Client: A tyrosine stands out on this helical site in the Actinophytocola nucleotide-binding universal stress UspA family protein. How does the nanobody meet it?

Target: MRDYEVGKDGLAVIVVGVDGTPRALHAAAWASGLARRERARLVFVYVEPITSPAYWSPFGMATAAEAANELVAELRRTVADYLGSMGVQWELVHHRGDPAHGLEKVAEELHADCIVVGRGGGGVAKFLINDARRPVVVVP

Starting nanobody: QVQLVESGGGLVRTGGSLRLSCAASGSITRRFQRKWYRQAPGLQREWIATIFKQLPNQYASSVEGRFTGSRENEETVYLYLNNLEPEDTAVYYCEVYSVREERAYWGQGTQVTVSS

Predicted complex (target, then binder):
Amino acid sequence: MRDYEVGKDGLAVIVVGVDGTPRALHAAAWASGLARRERARLVFVYVEPITSPAYWSPFGMATAAEAANELVAELRRTVADYLGSMGVQWELVHHRGDPAHGLEKVAEELHADCIVVGRGGGGVAKFLINDARRPVVVVP
Amino acid sequence: QVQLVESGGGLVRTGGSLRLSCAASGSITRRFQRKWYRQAPGLQREWIATIFKQLPNQYASSVEGRFTGSRENEETVYLYLNNLEPEDTAVYYCEVYSVREERAYWGQGTQVTVSS
Repeated sequence: MRDYEVGKDGLAVIVVGVDGTPRALHAAAWASGLARRERARLVFVYVEPITSPAYWSPFGMATAAEAANELVAELRRTVADYLGSMGVQWELVHHRGDPAHGLEKVAEELHADCIVVGRGGGGVAKFLINDARRPVVVVP
Repeated sequence: QVQLVESGGGLVRTGGSLRLSCAASGSITRRFQRKWYRQAPGLQREWIATIFKQLPNQYASSVEGRFTGSRENEETVYLYLNNLEPEDTAVYYCEVYSVREERAYWGQGTQVTVSS
């Protein structure tokens, strides 16, 4: 298992949290520029929040899951269009669970050099700053 | 019913400017981007711009620096055409892709004619 190391040249893996909101997309654009300059691999992570009230009923679960799949497909196409001209290696990961915990878990599994998130409600950035073992960049 | 309507085309002199608009109606699920294309007589449709919701817009090299896109809201985007030249004469089309239906929707187009 590899932790990030202070003083190493460049970044190899950058994880970006996305949820389809304007602030998350702004953070994604910022991270895309960084990844291009660093020649890093960019990994977008969408955590489907199965802790929401929609998942409390069978009808709500089915509807929420279908909406999440559609959002992921829309994000994947948007990112492909945007990054297609930049030469950045990227992928999009769909994880399910608590957004803050899920994002940290994926970053740990990928040995990410940093995590990039937008400034938003819900405390995801605050949780990551308090708990993360790697640099966290919060984009306003 | 899903529809895209382009408007704002017309006849303009070389060096002039126009603002095109693309309004989407109906239940279109593509919320993050809108594309502009153009087609001159006898030529294939040419991509010229992609207007993103919260990402920097992208432009074909042939129009970069002269054309600027913007988004007014979820339904309507604009394309500002500046310093127009006769070779910009074409029918301009707006496109949105529906991920759910796995197909593109196009408008009927708006004619831009640039005179000498």

Consultant: Structures and binding outcomes here are computed, with nothing measured at the bench. Numbering runs sequentially along each chain, not by an antibody scheme. The nanobody's CDR2 surrounds that tyrosine, Tyr82. Its CDR1 reaches the target's Glu74, Thr78 and Asp81, and CDR3 lies along Glu70 to Arg77.

Client: The first round makes p.Phe32Leu in CDR1, with p.Phe52Tyr and p.Leu55Met in CDR2. What happens?

Consultant: Predicted affinity increases, making this the current lead. Leu32 trades the target's Gly20 and Leu71 for Leu75 and a backbone hydrogen bond to Glu74. Tyr52 leaves Asp81 but hydrogen-bonds to the Tyr82 backbone, while flexible Met55 adds Leu25 to its Ala29 and Tyr82 contacts. Any of them could contribute.

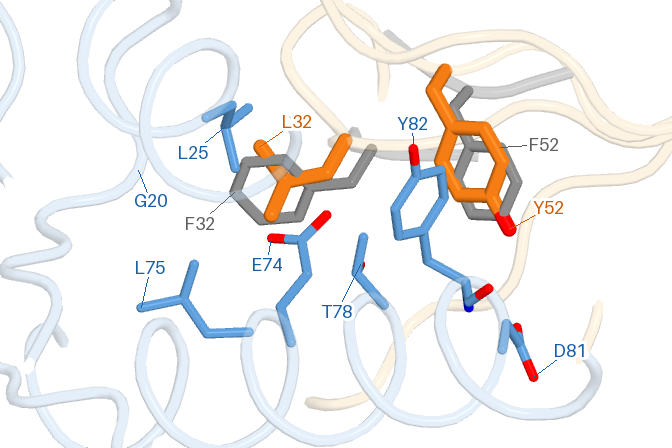
The p.Phe32Leu and p.Phe52Tyr edits, old side chains gray and new orange, with target residues including Leu25, Thr78 and Tyr82 in blue. These views use one predicted model apiece and draw its polar contacts as dashes; the description keeps to bonds found in a majority of the models.

Client: What about p.Lys35Asp in CDR1 with p.Tyr52Ala?

Consultant: Predicted affinity decreases sharply, and the complex cannot be placed reliably. Lys35 forms a salt bridge with the target's Asp81, which aspartate would probably repel. Alanine also removes the ring lying against Thr78 and Tyr82.

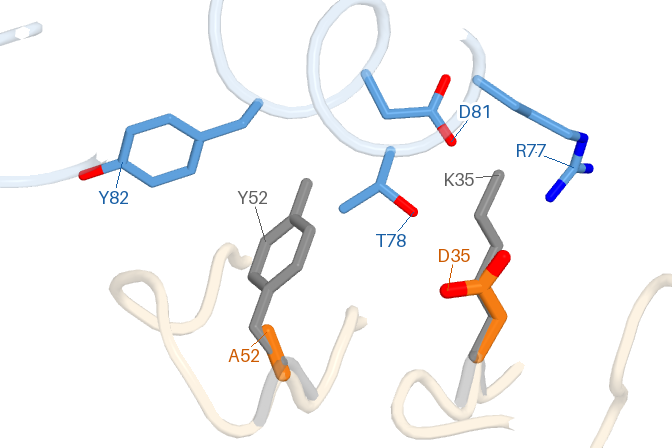
The p.Lys35Asp and p.Tyr52Ala edits, overlaid on the earlier pose, near target Asp81 and Tyr82.

Client: And p.Arg31Tyr and p.Leu32His in CDR1, with p.Lys53Ile in CDR2?

Consultant: These are predicted to impair binding. Tyr31 only grazes the target's Glu74, losing arginine's salt bridge. His32 keeps leucine's contacts but may be too polar beside target Leu25 and Leu75. Ile53 shifts from Leu25 to Pro22.

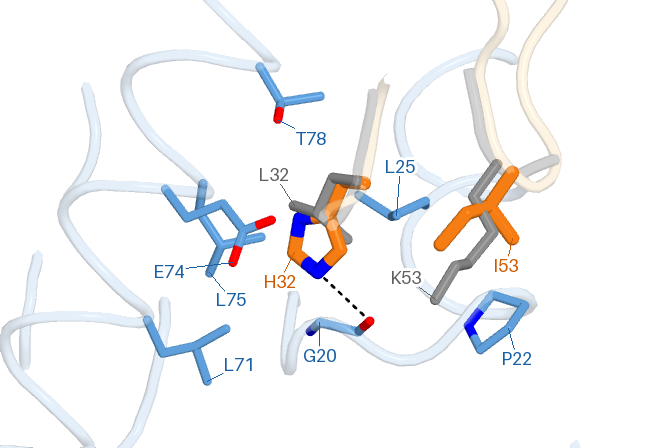
The p.Leu32His and p.Lys53Ile edits near target Pro22, Leu25 and Leu75.

Client: How about p.Tyr52Ile with CDR3's p.Arg100Thr?

Consultant: Predicted affinity falls steeply, leaving no trustworthy pose. Isoleucine lacks the hydroxyl that could bond to the target's Tyr82 backbone, and short, neutral threonine may not replace Arg100 against acidic Glu70.

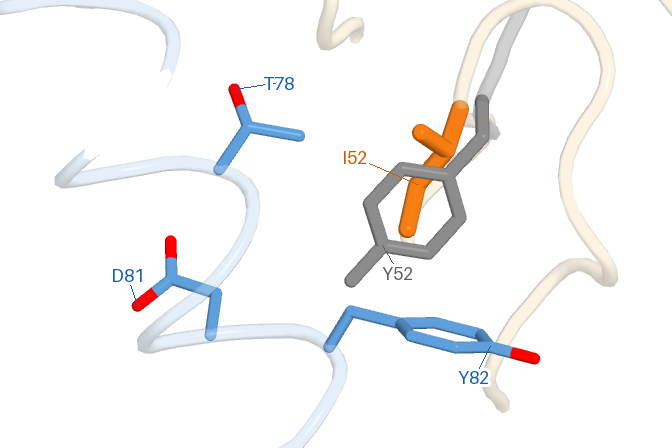
The p.Tyr52Ile edit near target Thr78, Asp81 and Tyr82.

Client: What do p.Lys35Arg and CDR3's p.Tyr97Leu do?

Consultant: They are predicted to impair binding severely, and the geometry becomes uncertain. Arginine keeps the charge that suits the target's Asp81, but brings more bulk near positive Arg77. Leucine removes the ring resting against that same Arg77.

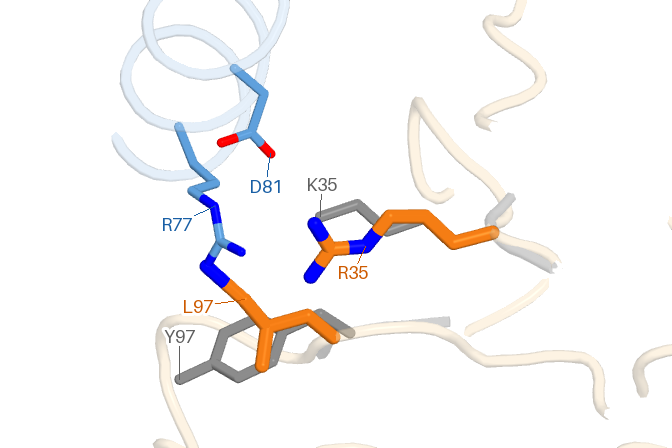
The p.Lys35Arg and p.Tyr97Leu edits near target Arg77 and Asp81.

Client: And CDR1's p.Gln33Trp with p.Met55Ile?

Consultant: Predicted affinity drops heavily, without a dependable pose. Bulky tryptophan may disrupt Gln33's hydrogen bond to the target's Asp81, and branched isoleucine may fit less easily among Leu25, Ala29 and Tyr82.

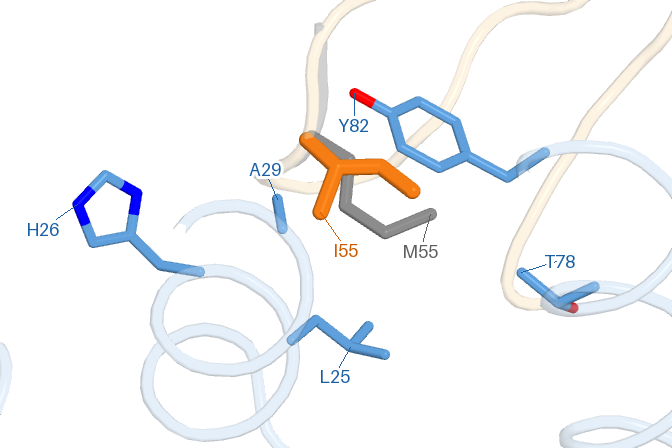
The p.Met55Ile edit near target Leu25, Ala29 and Tyr82.

Client: What of p.Pro56Phe in CDR2, with p.Tyr97Trp and p.Arg100Leu?

Consultant: The combination is predicted to impair binding greatly. Compact Pro56 touches the target's Tyr82, Tyr97 meets Arg77, and Arg100 meets Glu70. Larger rings and a lost charge could upset these, but no reliable pose shows how.

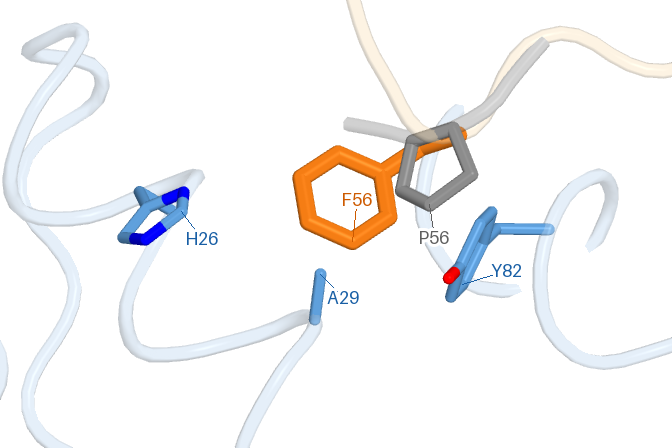
The p.Pro56Phe edit, overlaid on the earlier pose, near target His26, Ala29 and Tyr82.

Client: What does CDR2's p.Gln58Lys do alone?

Consultant: Predicted affinity is about unchanged, so the current lead stays. Lysine keeps glutamine's contact and backbone hydrogen bond with the target's Tyr82, adding a bond to the Asp81 backbone. Either long, polar side chain seems to serve.

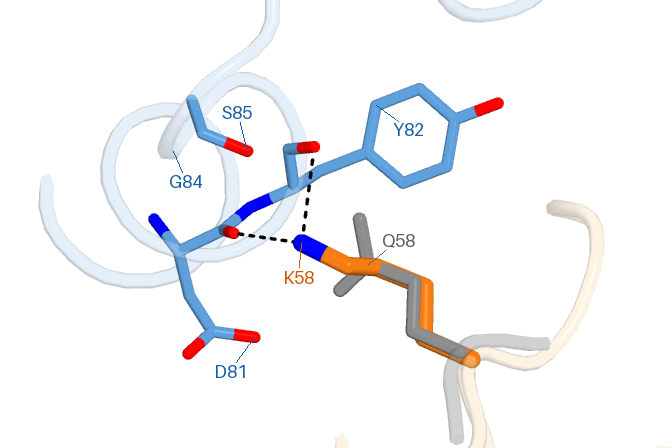
The p.Gln58Lys edit near target Asp81 and Tyr82.

Client: And p.Lys35Pro, p.Gln58Arg and CDR3's p.Glu95Arg?

Consultant: A large decrease in affinity is predicted, with no credible placement. Proline forfeits the salt bridge to the target's Asp81 and may distort the strand. Arg58 adds bulk by Tyr82, while Glu95 has no steady target contact to lose.

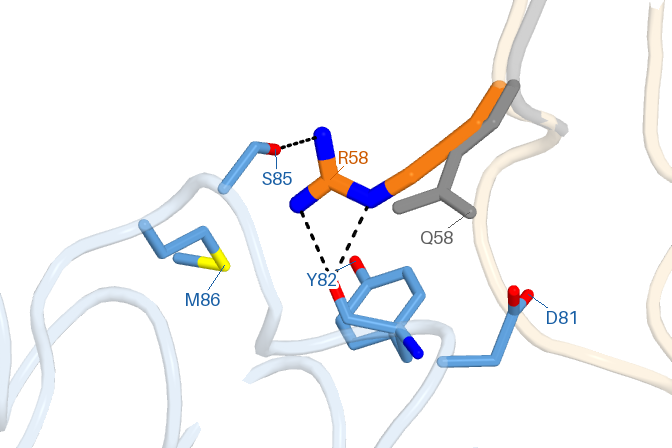
The p.Gln58Arg edit near target Asp81, Tyr82 and Ser85.

Client: How does p.Lys53Ser fare?

Consultant: Predicted binding holds about level, and the edit is not kept. Serine loses the target's Leu25 and just brushes Pro22, suggesting that lysine's contact matters little here.

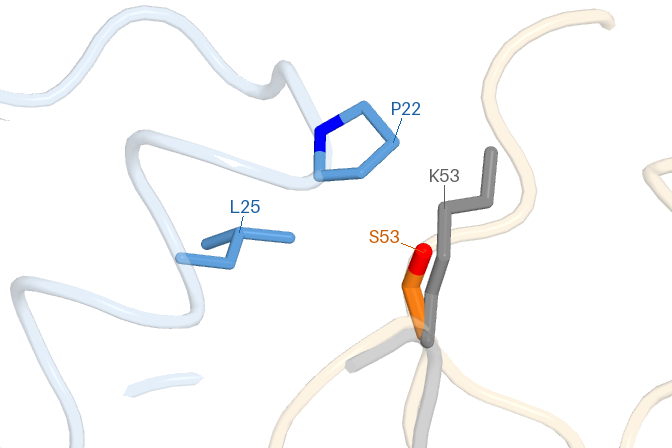
The p.Lys53Ser edit near target Pro22 and Leu25.

Client: What about p.Arg31Lys, p.Leu32His and p.Tyr52Phe?

Consultant: Predicted affinity decreases. Lys31 loses the salt bridge to the target's Glu74, and Phe52 loses the hydrogen bond to the Tyr82 backbone. His32 gains one to Thr78, but again puts a polar ring beside leucines. The causes cannot be separated.

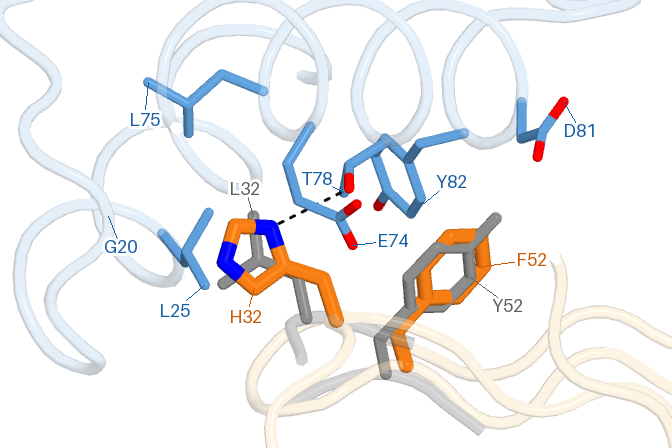
The p.Leu32His and p.Tyr52Phe edits near target Leu75, Thr78 and Tyr82.

Client: And p.Lys35Asn with p.Lys53Tyr?

Consultant: The pair is predicted to impair binding badly, leaving the pose unresolved. Neutral asparagine cannot form a salt bridge with the target's Asp81, and tyrosine may crowd Leu25.

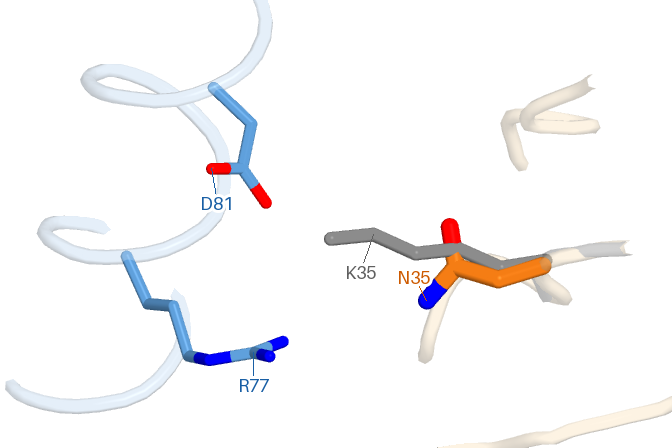
The p.Lys35Asn edit, overlaid on the earlier pose, near target Arg77 and Asp81.

Client: What happens with p.Thr29Ser in CDR1?

Consultant: It is predicted to improve binding and joins the current lead. Neither side chain steadily touches the target. The nanobody's Gln33 settles against target Thr78 and Asp81, while Leu32 loses Leu75. The contacts do not clearly explain the gain.

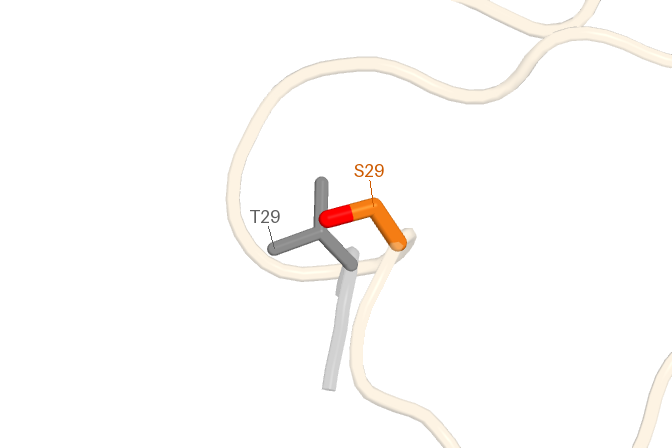
The p.Thr29Ser edit, with no target residue close enough to draw.

Client: How about p.Arg31Lys, p.Tyr52Arg and p.Pro56Leu?

Consultant: Predicted affinity plunges, and no dependable arrangement emerges. The nanobody's Tyr52 and Pro56 both rest against target Tyr82, so replacing both rings may dismantle that fit. The salt bridge to Glu74 is also at risk.

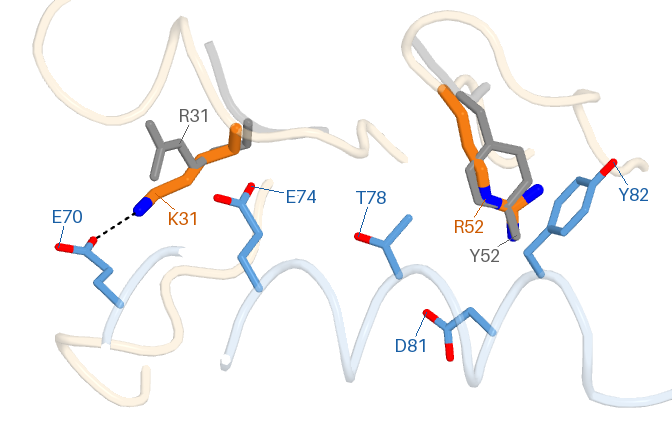
The p.Tyr52Arg and p.Arg31Lys edits near target Glu74, Thr78 and Tyr82.

Client: And p.Gln33Gly, p.Pro56Trp and p.Tyr97Asp?

Consultant: These are predicted to impair binding drastically, with placement uncertain. Glycine removes the side chain bonding to the target's Asp81, and tryptophan may crowd Tyr82. Aspartate could attract Arg77 but lacks tyrosine's broad face.

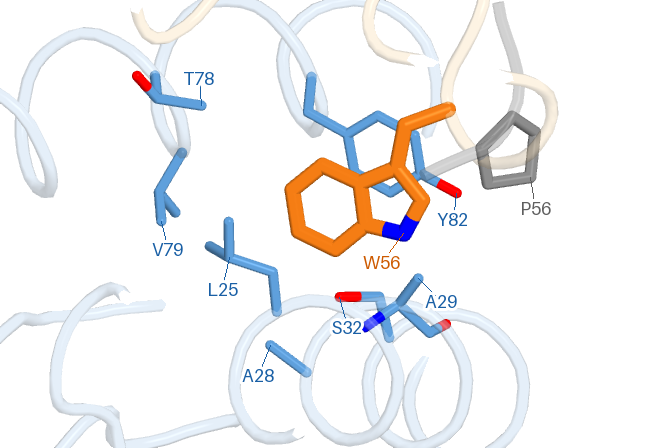
The p.Pro56Trp edit, overlaid on the earlier pose, near target Leu25, Ala29 and Tyr82.

Client: What of p.Lys53Ile, p.Tyr97Lys and p.Arg100Tyr?

Consultant: Predicted affinity is far lower, with no settled pose. Lys97 would face the target's like-charged Arg77, and Tyr100 removes a positive charge near Glu70. The nanobody's Lys53 only skims Leu25, so has little contact to lose.

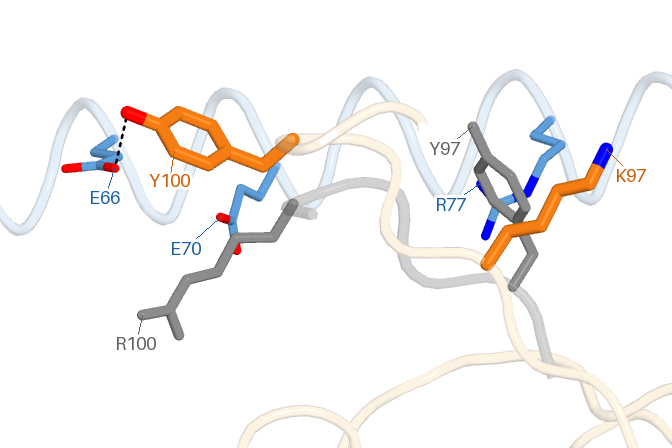
The p.Arg100Tyr and p.Tyr97Lys edits near target Glu70 and Arg77.

Client: And CDR1's p.Arg30Tyr with CDR2's p.Gln54Gly?

Consultant: Predicted affinity increases, and both enter the current lead. Arg30 has no steady contact, whereas Tyr30 lies against the target's Leu71 and Glu74. Gly54 gives up Pro22 but forms a backbone-to-backbone hydrogen bond with His26, perhaps because glycine lets the loop approach. The nanobody's Lys53 now bonds to the target's Gly20 backbone. Arg31's salt bridge disappears, so it seems dispensable here.

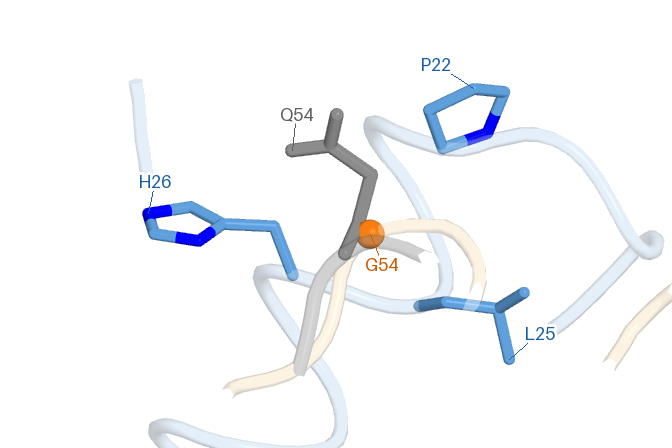
The p.Gln54Gly edit near target Pro22, Leu25 and His26.

Client: Which design is best overall?

Consultant: This one, carrying p.Thr29Ser, p.Arg30Tyr, p.Phe32Leu, p.Phe52Tyr, p.Gln54Gly and p.Leu55Met. Its predicted binding is far better than the starting nanobody's, with a confidently modelled interface.

Final nanobody: QVQLVESGGGLVRTGGSLRLSCAASGSISYRLQRKWYRQAPGLQREWIATIYKGMPNQYASSVEGRFTGSRENEETVYLYLNNLEPEDTAVYYCEVYSVREERAYWGQGTQVTVSS

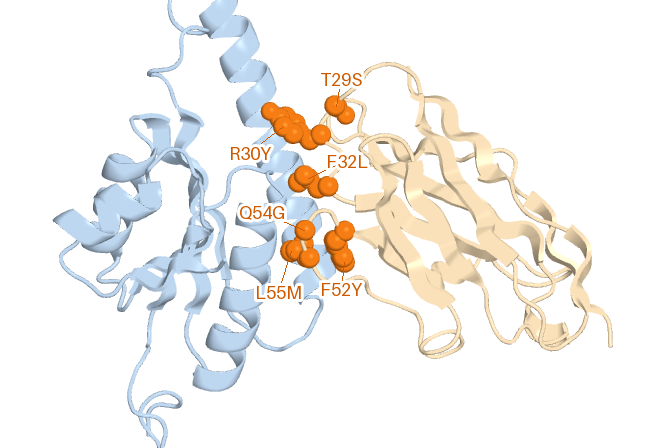
The final complex, target pale blue and nanobody pale orange, with changed side chains as orange spheres.

Client: So what does this target want?

Consultant: The predictions favor enclosing the target's Tyr82 with tyrosine at nanobody position 52, flexible, nonpolar methionine at 55, compact proline at 56, and glutamine or lysine at 58. Target Asp81 suits the nanobody's Gln33 and Lys35, Arg77 suits Tyr97, and Glu70 suits Arg100. The helix around target Leu71 and Leu75 accommodates the nanobody's Tyr30 and Leu32, while Gly54 allows backbone bonding to target His26.

The predictions argue against replacing the nanobody's Lys35, Tyr52, Tyr97 or Arg100, enlarging Pro56, or putting histidine at 32. Those edits all come in combinations, so each warning is an inference.